A binder for this site on 7,8-dihydroneopterin aldolase, a folate-pathway enzyme, here from Spirochaetota, faced a mixed chemical problem. The surface was largely helical, with leucine, isoleucine and tyrosine lying among charged and polar side chains. Covering nonpolar groups is generally favorable, but any polar group covered along with them gives up its water and needs a new partner. All structures and binding effects below came from computation, not measurement.

Target: MAIIKIKNLKVKTIIGIFNHEREASQDLILNIKIAFNSTIASQTDNIQDTIDYQLLKRTIINSVEKSNFNLLEKLVEYILDIIMSYTLVTSATVEIDKPDALRFVDSVSITSSRKR

Starting minibinder: GPFKYAYRPPEDGPMTEQEEARFQAIMRVHAEFGGKVTMDEIIAFMSMPEEEYKRYLAEWIEAHQ

Co-folded model of the target and the binder:
């Protein structure tokens, strides 16, 4: 069992319920942890036996950029749907930081996990 | 089989124009069909020759409408 972490992935999307939020994209920061069975890849040294984290990253960025959810709760589940559709993945955790959510804080975040 | 290796763009650089066009076409289908194109399928579509990709994506669309 191995863990891949995608740290501090910056994405832009429309998120939130306020009128100004519906009209312009915001920067979000994603932290993603992916568990997968690495036994085959560690034996074969073949790229097809492991997670293609570059294509996964591009897919997440593209899908999130085209989304316009109201709630971080919906967005985090959407990202988990993408990751868990990769059958090699056994579990994943996604954290979303929304830095511009509130005055006087650095960020508001949501974290959600899913297991196969 | 036809999915024996994962797609890998050059060293976190931009995709070629052909790769980008294919990726965007797959992402449009993904969005149009409520996120139903799986990561396994996206990898497969990106890895196959252009002629096979067009045929398999068309078959996928027909099967999911």
């Amino acid at each position: 069992m191995a863990i891949i972490k995608i740290k501090n992935l910056k994405v832009k999307t429309i998120i939130g319920i306020f009128n100004h939020e519906r009209e312009a994209s915001q920067d979000l920061i994603l932290n993603i942890k992916i568990a997968f069975n690495s036994t085959i890849a560690s034996q074969t040294d073949n790229i097809q036996d492991t997670i293609d984290y570059q294509l996964l990253k591009r897919t997440i960025i593209n899908s999130v950029e085209k989304s316009n959810f109201n709630l971080l709760e919906k967005l985090v589940e959407y990202i988990l749907d993408i990751i868990m559709s990769y059958t090699l993945v056994t579990s994943a955790t996604v954290e979303i930081d929304k830095p511009d959510a509130l005055r006087f804080v650095d960020s508001v975040s949501i974290t959600s996990s899913r297991k196969r | 089989g036809p999915f024996k290796y994962a797609y890998r763009p050059p060293e976190d650089g931009p995709m070629t124009e052909q790769e980008e066009a294919r990726f965007q076409a797959i992402m449009r289908v993904h969005a149009e069909f409520g996120g139903k194109v799986t990561m396994d399928e996206i990898i497969a579509f990106m890895s196959m020759p252009e002629e096979e990709y067009k045929r398999y994506l068309a078959e996928w669309i027909e099967a999911h409408q």

Each candidate carried replacements in the binder and was compared with the template, the best design up to that point. The starting sequence was the first template.

## Candidate 1

It was D40W/I42S that came first, and predicted binding worsened sharply. In the binder's second helix, D40 had hydrogen-bonded to target T87, including its backbone, while I42 lay against target L55. No reliable complex emerged for the candidate. Losing either the carboxylate or the nonpolar cover could have been responsible.

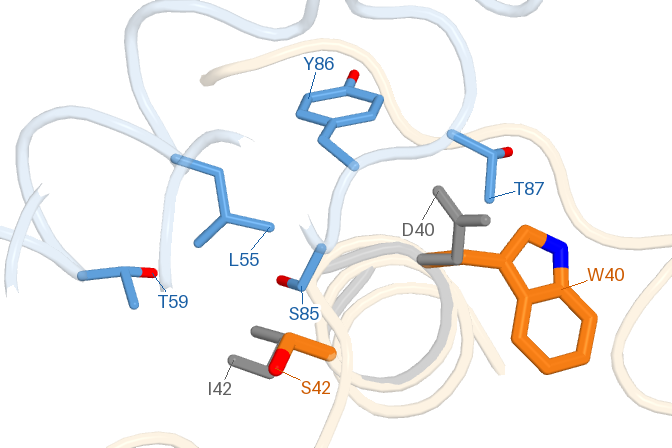
D40W/I42S laid onto the template's pose near target L55, Y86 and T87, with old side chains gray, new ones orange and target residues blue. In every panel, a dashed line is a polar contact in that particular model; the text counts only contacts that most of the models share.

## Candidate 2

Y5F/D40E — predicted call: far worse. Loop residue 5 gained a contact with target L55, and E40 kept the hydrogen bonds to target T87 while reaching Y86. However, the binder moved, parting its F23 from target T59 and its M46 from target L55. Glutamate's extra methylene may have displaced the helix, though Y5F could also have contributed.

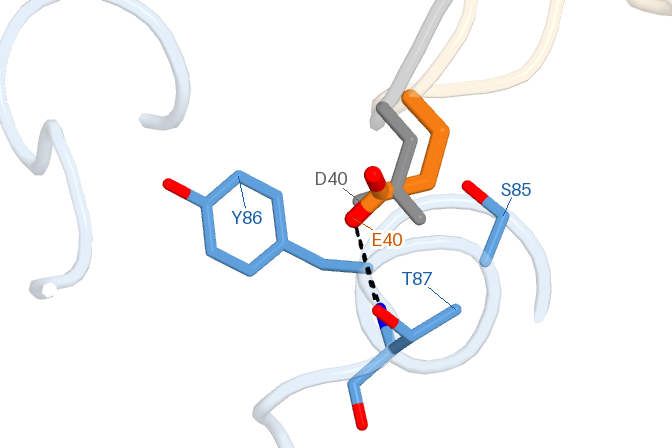
D40E beside target S85, Y86 and T87.

## Candidate 3

Binding after M27E/R28S was predicted to be weaker. M27, in the first helix, had covered target T59 and N62. Glutamate hydrogen-bonded to target N62 and S63 but left T59, and binder Q24 lost its bond to N62. Position 28 only grazed target K66 before and after. The new polar bonds apparently did not repay the lost packing.

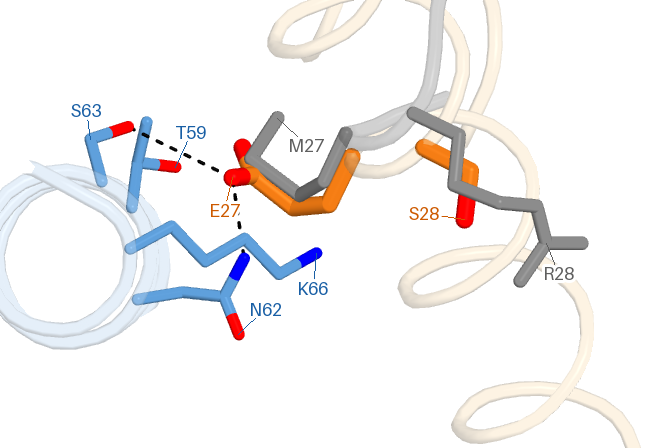
M27E/R28S with target T59, N62, S63 and K66.

## Candidate 4

For G13E/D40W, the prediction was that binding worsened greatly, and the binder could not be placed with confidence. Loop residue G13 had made no lasting target contact, so suspicion fell on D40W, shared with candidate 1. A bulky indole probably could not stand in for a small hydrogen-bond acceptor at target T87.

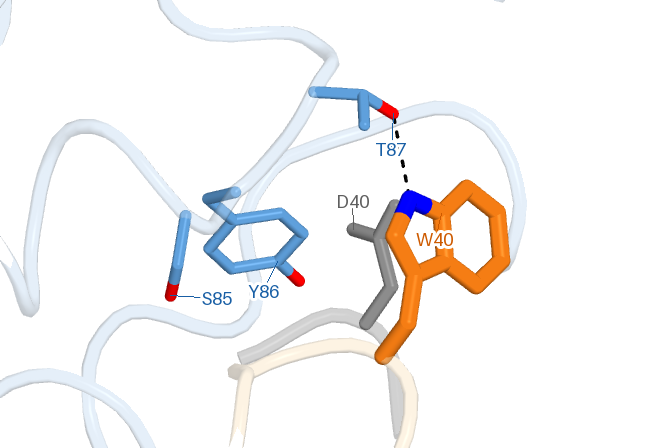
D40W near target S85, Y86 and T87.

## Candidate 5

A6V/M39S — computed call: far worse. Loop residue A6 had no stable partner, but M39, in the second helix, had nestled among target L55, L56, T59, I82 and Y86, its backbone bonded to S85. The candidate gave no dependable binding geometry. Serine, short and polar, presumably left this mostly nonpolar pocket unfilled.

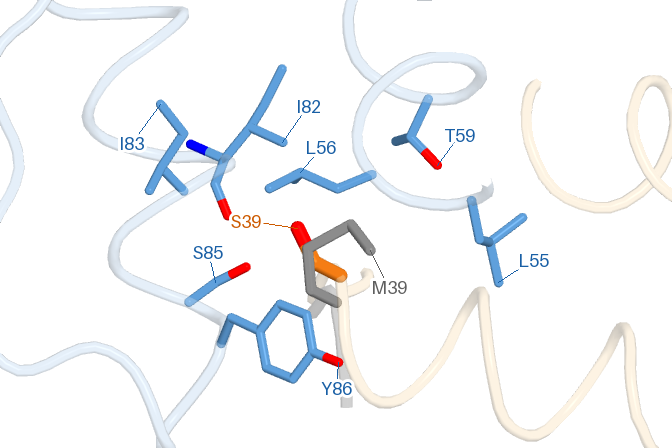
M39S laid onto the template's pose among target L55, L56, T59, I82 and Y86.

## Candidate 6

Modelled binding after Q18E/F23W was weaker. Both positions lay in the first helix, where residue 18 stayed clear of the target. F23 had rested against target L55, R58, T59 and N62; tryptophan kept all but T59. Binder Q24 also lost its bond to target N62, although D40 and I43 gained contacts. The larger ring probably fitted less well.

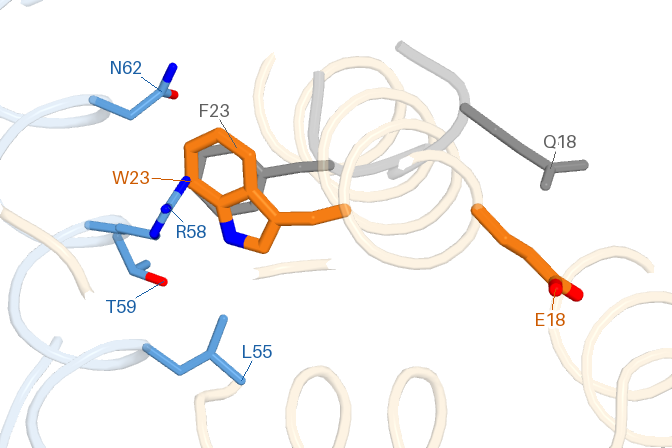
The Q18E/F23W candidate, with target L55, R58, T59 and N62.

## Candidate 7

With A6L/P14K, predicted binding held. In the binder's opening loop, neither alanine nor leucine at position 6 engaged the target, and lysine gave up only the glancing touch of P14 on target R58. Little was exchanged, and the template stayed.

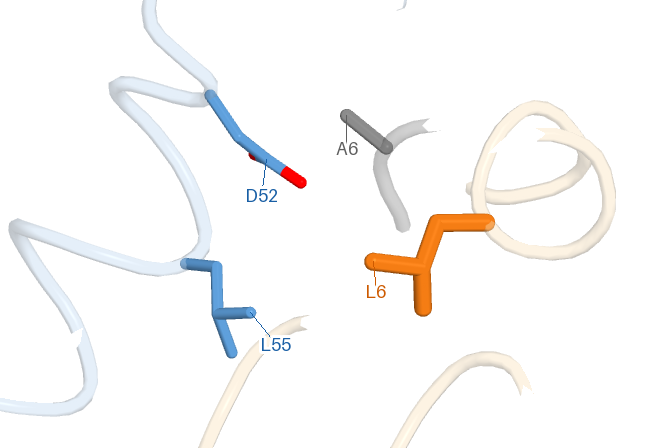
A6L near target D52 and L55, with the old binder laid onto the new pose.

## Candidate 8

A6K/D12T — predicted call: no real difference. Position 6 again found no partner. Loop residue D12 had formed a salt bridge with target K57, whereas threonine merely brushed target Q54. That bridge seemed dispensable in this template, perhaps because exposed ion pairs compete with water. Neither replacement was kept.

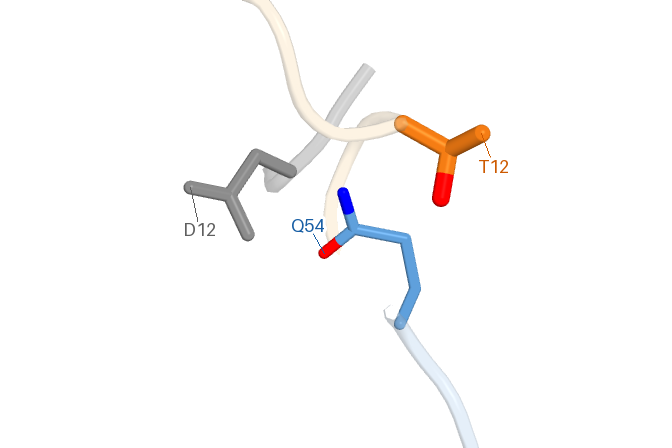
D12T beside target Q54, with the old binder laid onto the new pose.

## Candidate 9

Binding after P9M/E62K was predicted to be stronger. Loop residue P9 had hardly reached target Q54. Methionine lay along target Q54, L55 and R58, and its backbone hydrogen-bonded to D52. Binder A6 now met target Q48 and binder R8 bonded to the backbone of target I51, while binder M15 and M46 lost contacts.

Replacing proline frees a backbone NH, and methionine adds a flexible nonpolar arm, so P9M was the likelier cause. E62K, in the third helix, made no target contact but was not tested separately. This candidate became the template.

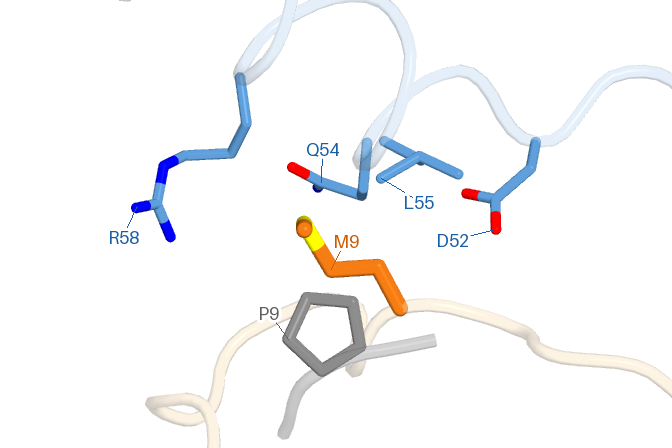
P9M with target D52, Q54, L55 and R58.

## Candidate 10

It was A6Y/G35K that came next, and computed binding worsened. G35, in the loop after the first helix, had skimmed target Y78; lysine formed a salt bridge with target D81. Tyrosine, however, lost alanine's contact with target Q48, binder R8 let go of target I47 and I51, and binder M9 lost its bond to target D52. The loosened opening loop seemingly outweighed the new ion pair.

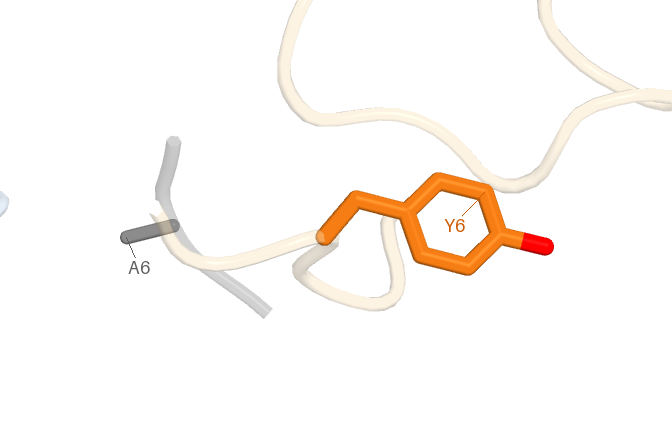
A6Y, with the old binder laid onto the new pose and no target residue close enough to draw.

## Candidate 11

M9F/E20R — modelled call: worse. Phenylalanine kept none of methionine's contacts, and neighboring A6 and R8 lost target contacts too. In the first helix, E20 had formed a salt bridge with target R58, which arginine could not preserve. A rigid ring may have suited the loop poorly, or like charges may have repelled; the pairing left this unresolved.

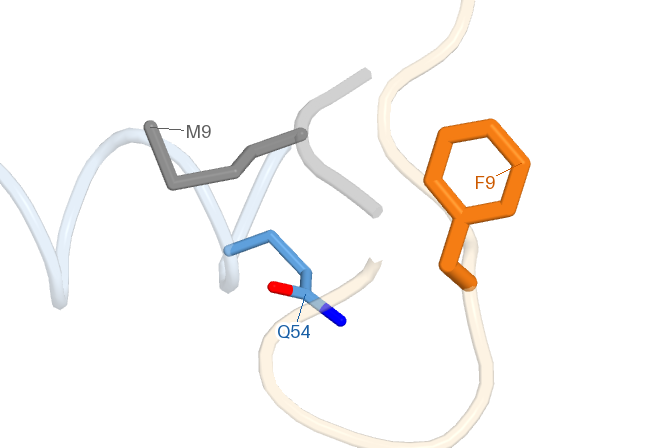
M9F near target Q54, with the old binder laid onto the new pose.

## Candidate 12

Binding after M39L/D40K was expected to be much weaker, and no convincing complex formed. Branched leucine may have fitted the pocket between target L55 and Y86 less well than methionine, while lysine could not accept hydrogen bonds from target T87 as aspartate had. Either change might have sufficed.

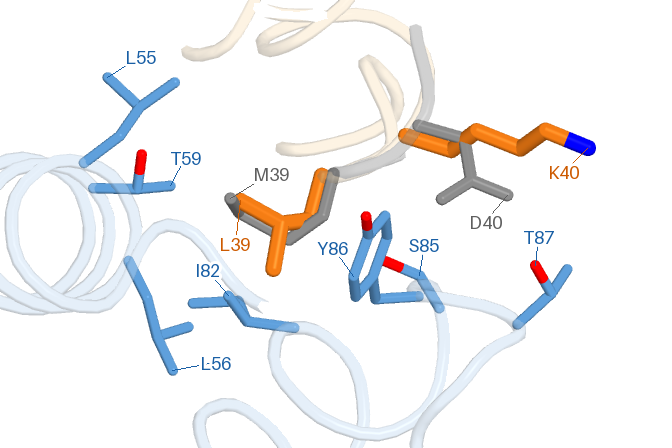
M39L/D40K with target L55, L56, I82, Y86 and T87.

## Candidate 13

With P14E/A63K, predicted binding improved. Neither loop position 14 nor position 63 in the third helix engaged the target, before or after. Nearby, the backbone of binder P10 bonded to target Q54, and binder D12 gained a hydrogen bond to Q54 and a salt bridge with target K57; binder Y7 left target L55.

The benefit appeared indirect. Simply removing proline seemed insufficient, since the candidate with P14K had been neutral on an earlier template. Glutamate may have suited the nearby positive charges of target K57 and R58, but A63K could not be excluded. This became the template.

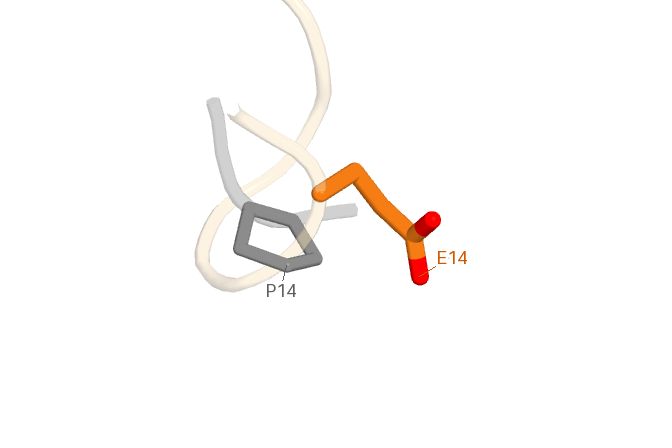
P14E, with no target residue close enough to draw.

## Candidate 14

Q18E/Y53F — predicted call: no appreciable difference. These positions, in the first and third helices, remained off the interface, and the template was retained. The apparent harmlessness of Q18E supported F23W as the trouble in candidate 6.

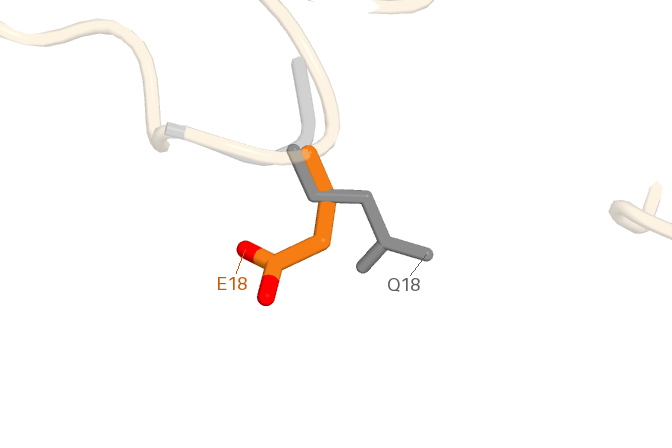
Q18E, with no target residue within drawing range.

## Candidate 15

Computed binding after A6P/V37I was about the same. Proline firmed up alanine's faint contact with target Q48, while loop residue 37 stayed unengaged. A small gain at the edge of the site evidently mattered little, and neither replacement went forward.

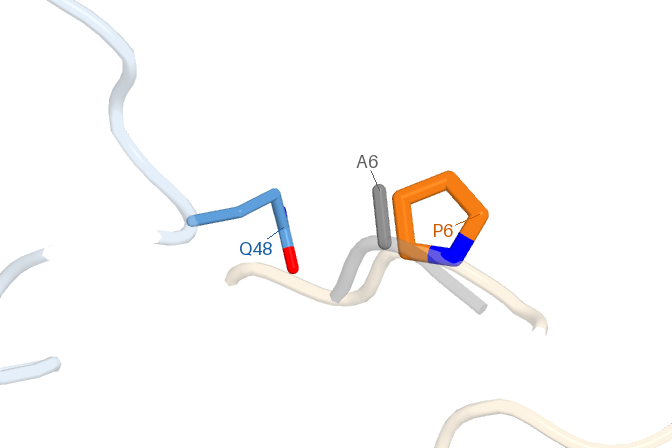
A6P beside target Q48.

## Candidate 16

For F23N/I43M, the prediction was that binding worsened severely, with no trustworthy placement of the binder. F23 had covered target L55, R58 and N62, and I43, in the second helix, had touched target L55 and Y86. Small, polar asparagine was the more drastic change and the likelier cause, though both altered the packing around that leucine.

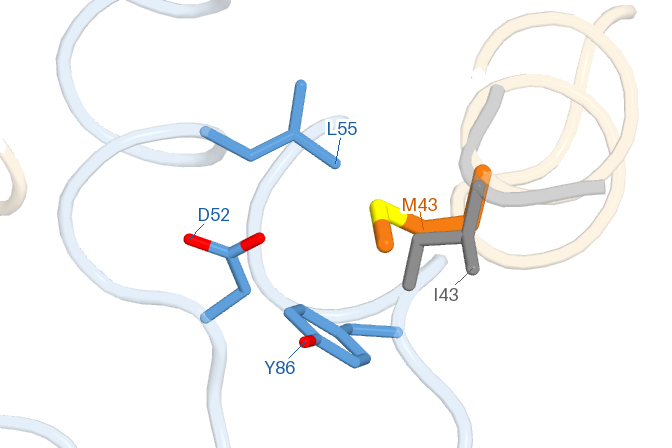
I43M laid onto the template's pose near target D52, L55 and Y86.

## Candidate 17

F23R/T38I — computed call: far worse. Arginine still reached target L55, R58 and N62, and isoleucine still met target S85 from the loop before the second helix. Yet the binder settled differently: despite new contacts from M15 and V37, its R8 left target I47 and its M9 left target D52 and Q54. A positive charge beside target R58 or the loss of threonine's hydroxyl could each have contributed.

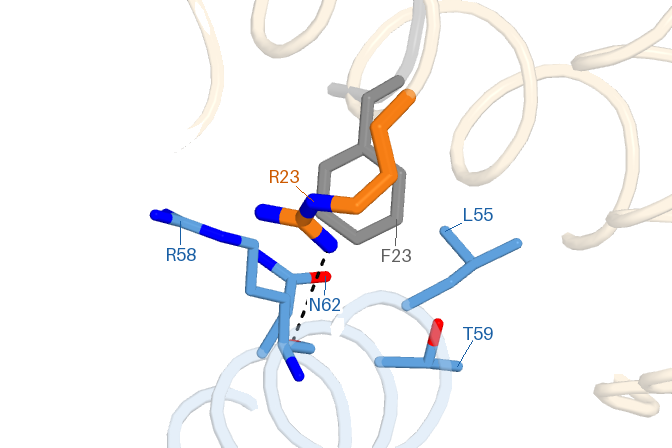
F23R with target L55, R58, T59 and N62.

## Candidate 18

Binding after E11W/T38P was predicted to be much weaker. Tryptophan lost the light touch of loop residue E11 on target Q54, and proline largely withdrew from target S85. Binder R8 and M9 again lost contacts, although M15, F23 and M46 gained some. Threonine often caps the start of a helix, so proline may have unsettled the approach to binder M39, but E11W was not ruled out.

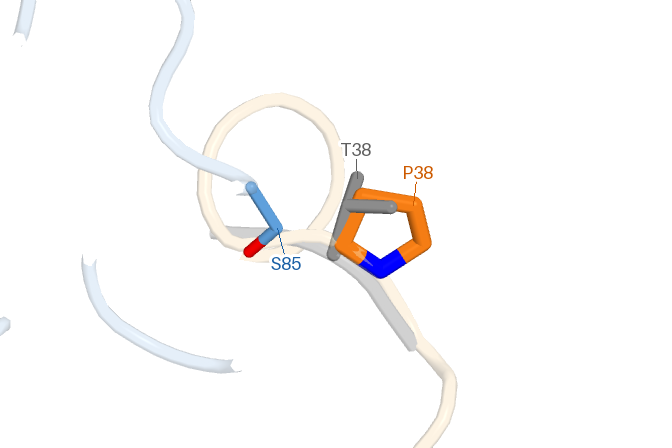
T38P near target S85.

## Candidate 19

With P10K/T38S, modelled binding worsened. Serine preserved the contact with target S85, but lysine lost the backbone bond that loop residue P10 had made to target Q54. Binder D12 drew closer to Q54, while binder M9 came away from target D52, Q54 and L55. Proline may have held the loop in shape, although M9 had also slipped in the other candidates altered at position 38.

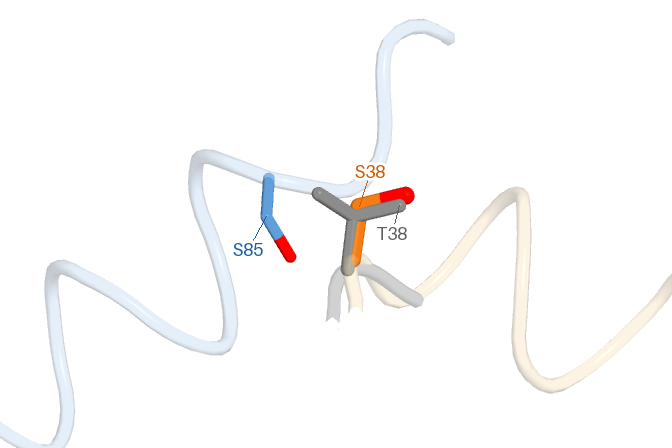
T38S beside target S85.

## What the target wanted

The best design overall was candidate 13, carrying P9M/P14E/E62K/A63K. It was predicted to bind far better than the start, with a confidently modelled interface.

Final sequence: GPFKYAYRMPEDGEMTEQEEARFQAIMRVHAEFGGKVTMDEIIAFMSMPEEEYKRYLAEWIKKHQ

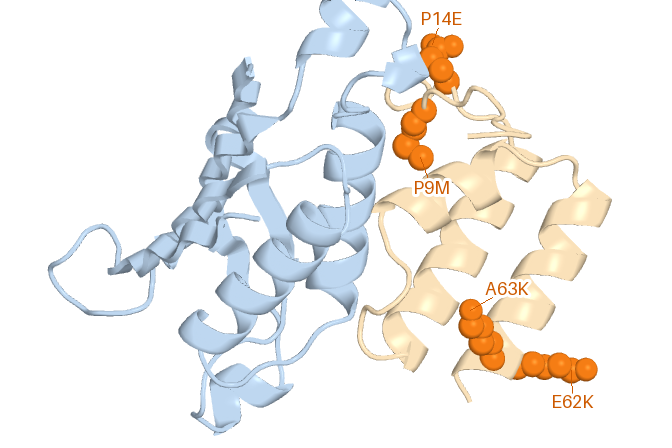
The final complex, with the target pale blue, the binder pale orange and the side chains that differ from the start as orange spheres.

Because replacements came in pairs, preferences at single positions remained inferences. The predictions favored a nonpolar core around target L55: binder M39 reaching toward target I82 and Y86, flanked by I42 and I43, with a ring of phenylalanine's size at 23 and methionine at 27 over target T59. Beside this core they favored threonine at 38 against target S85 and a short carboxylate, D40, at target T87.

In the opening loop, they favored flexible, nonpolar M9 with its backbone bonded to target D52, followed by P10 at target Q54 and perhaps an acidic residue at 14. Polar contacts completed the rim, with binder D12, E20, Q24 and H30 meeting target K57, R58, N62 and S63, respectively.

The predictions argued against polar or charged side chains at binder positions 23, 27 and 39, a larger ring at 23, anything longer or bulkier than aspartate at 40, and changes that pulled the opening loop away. New salt bridges and hydrogen bonds at the edge did not make up for those losses.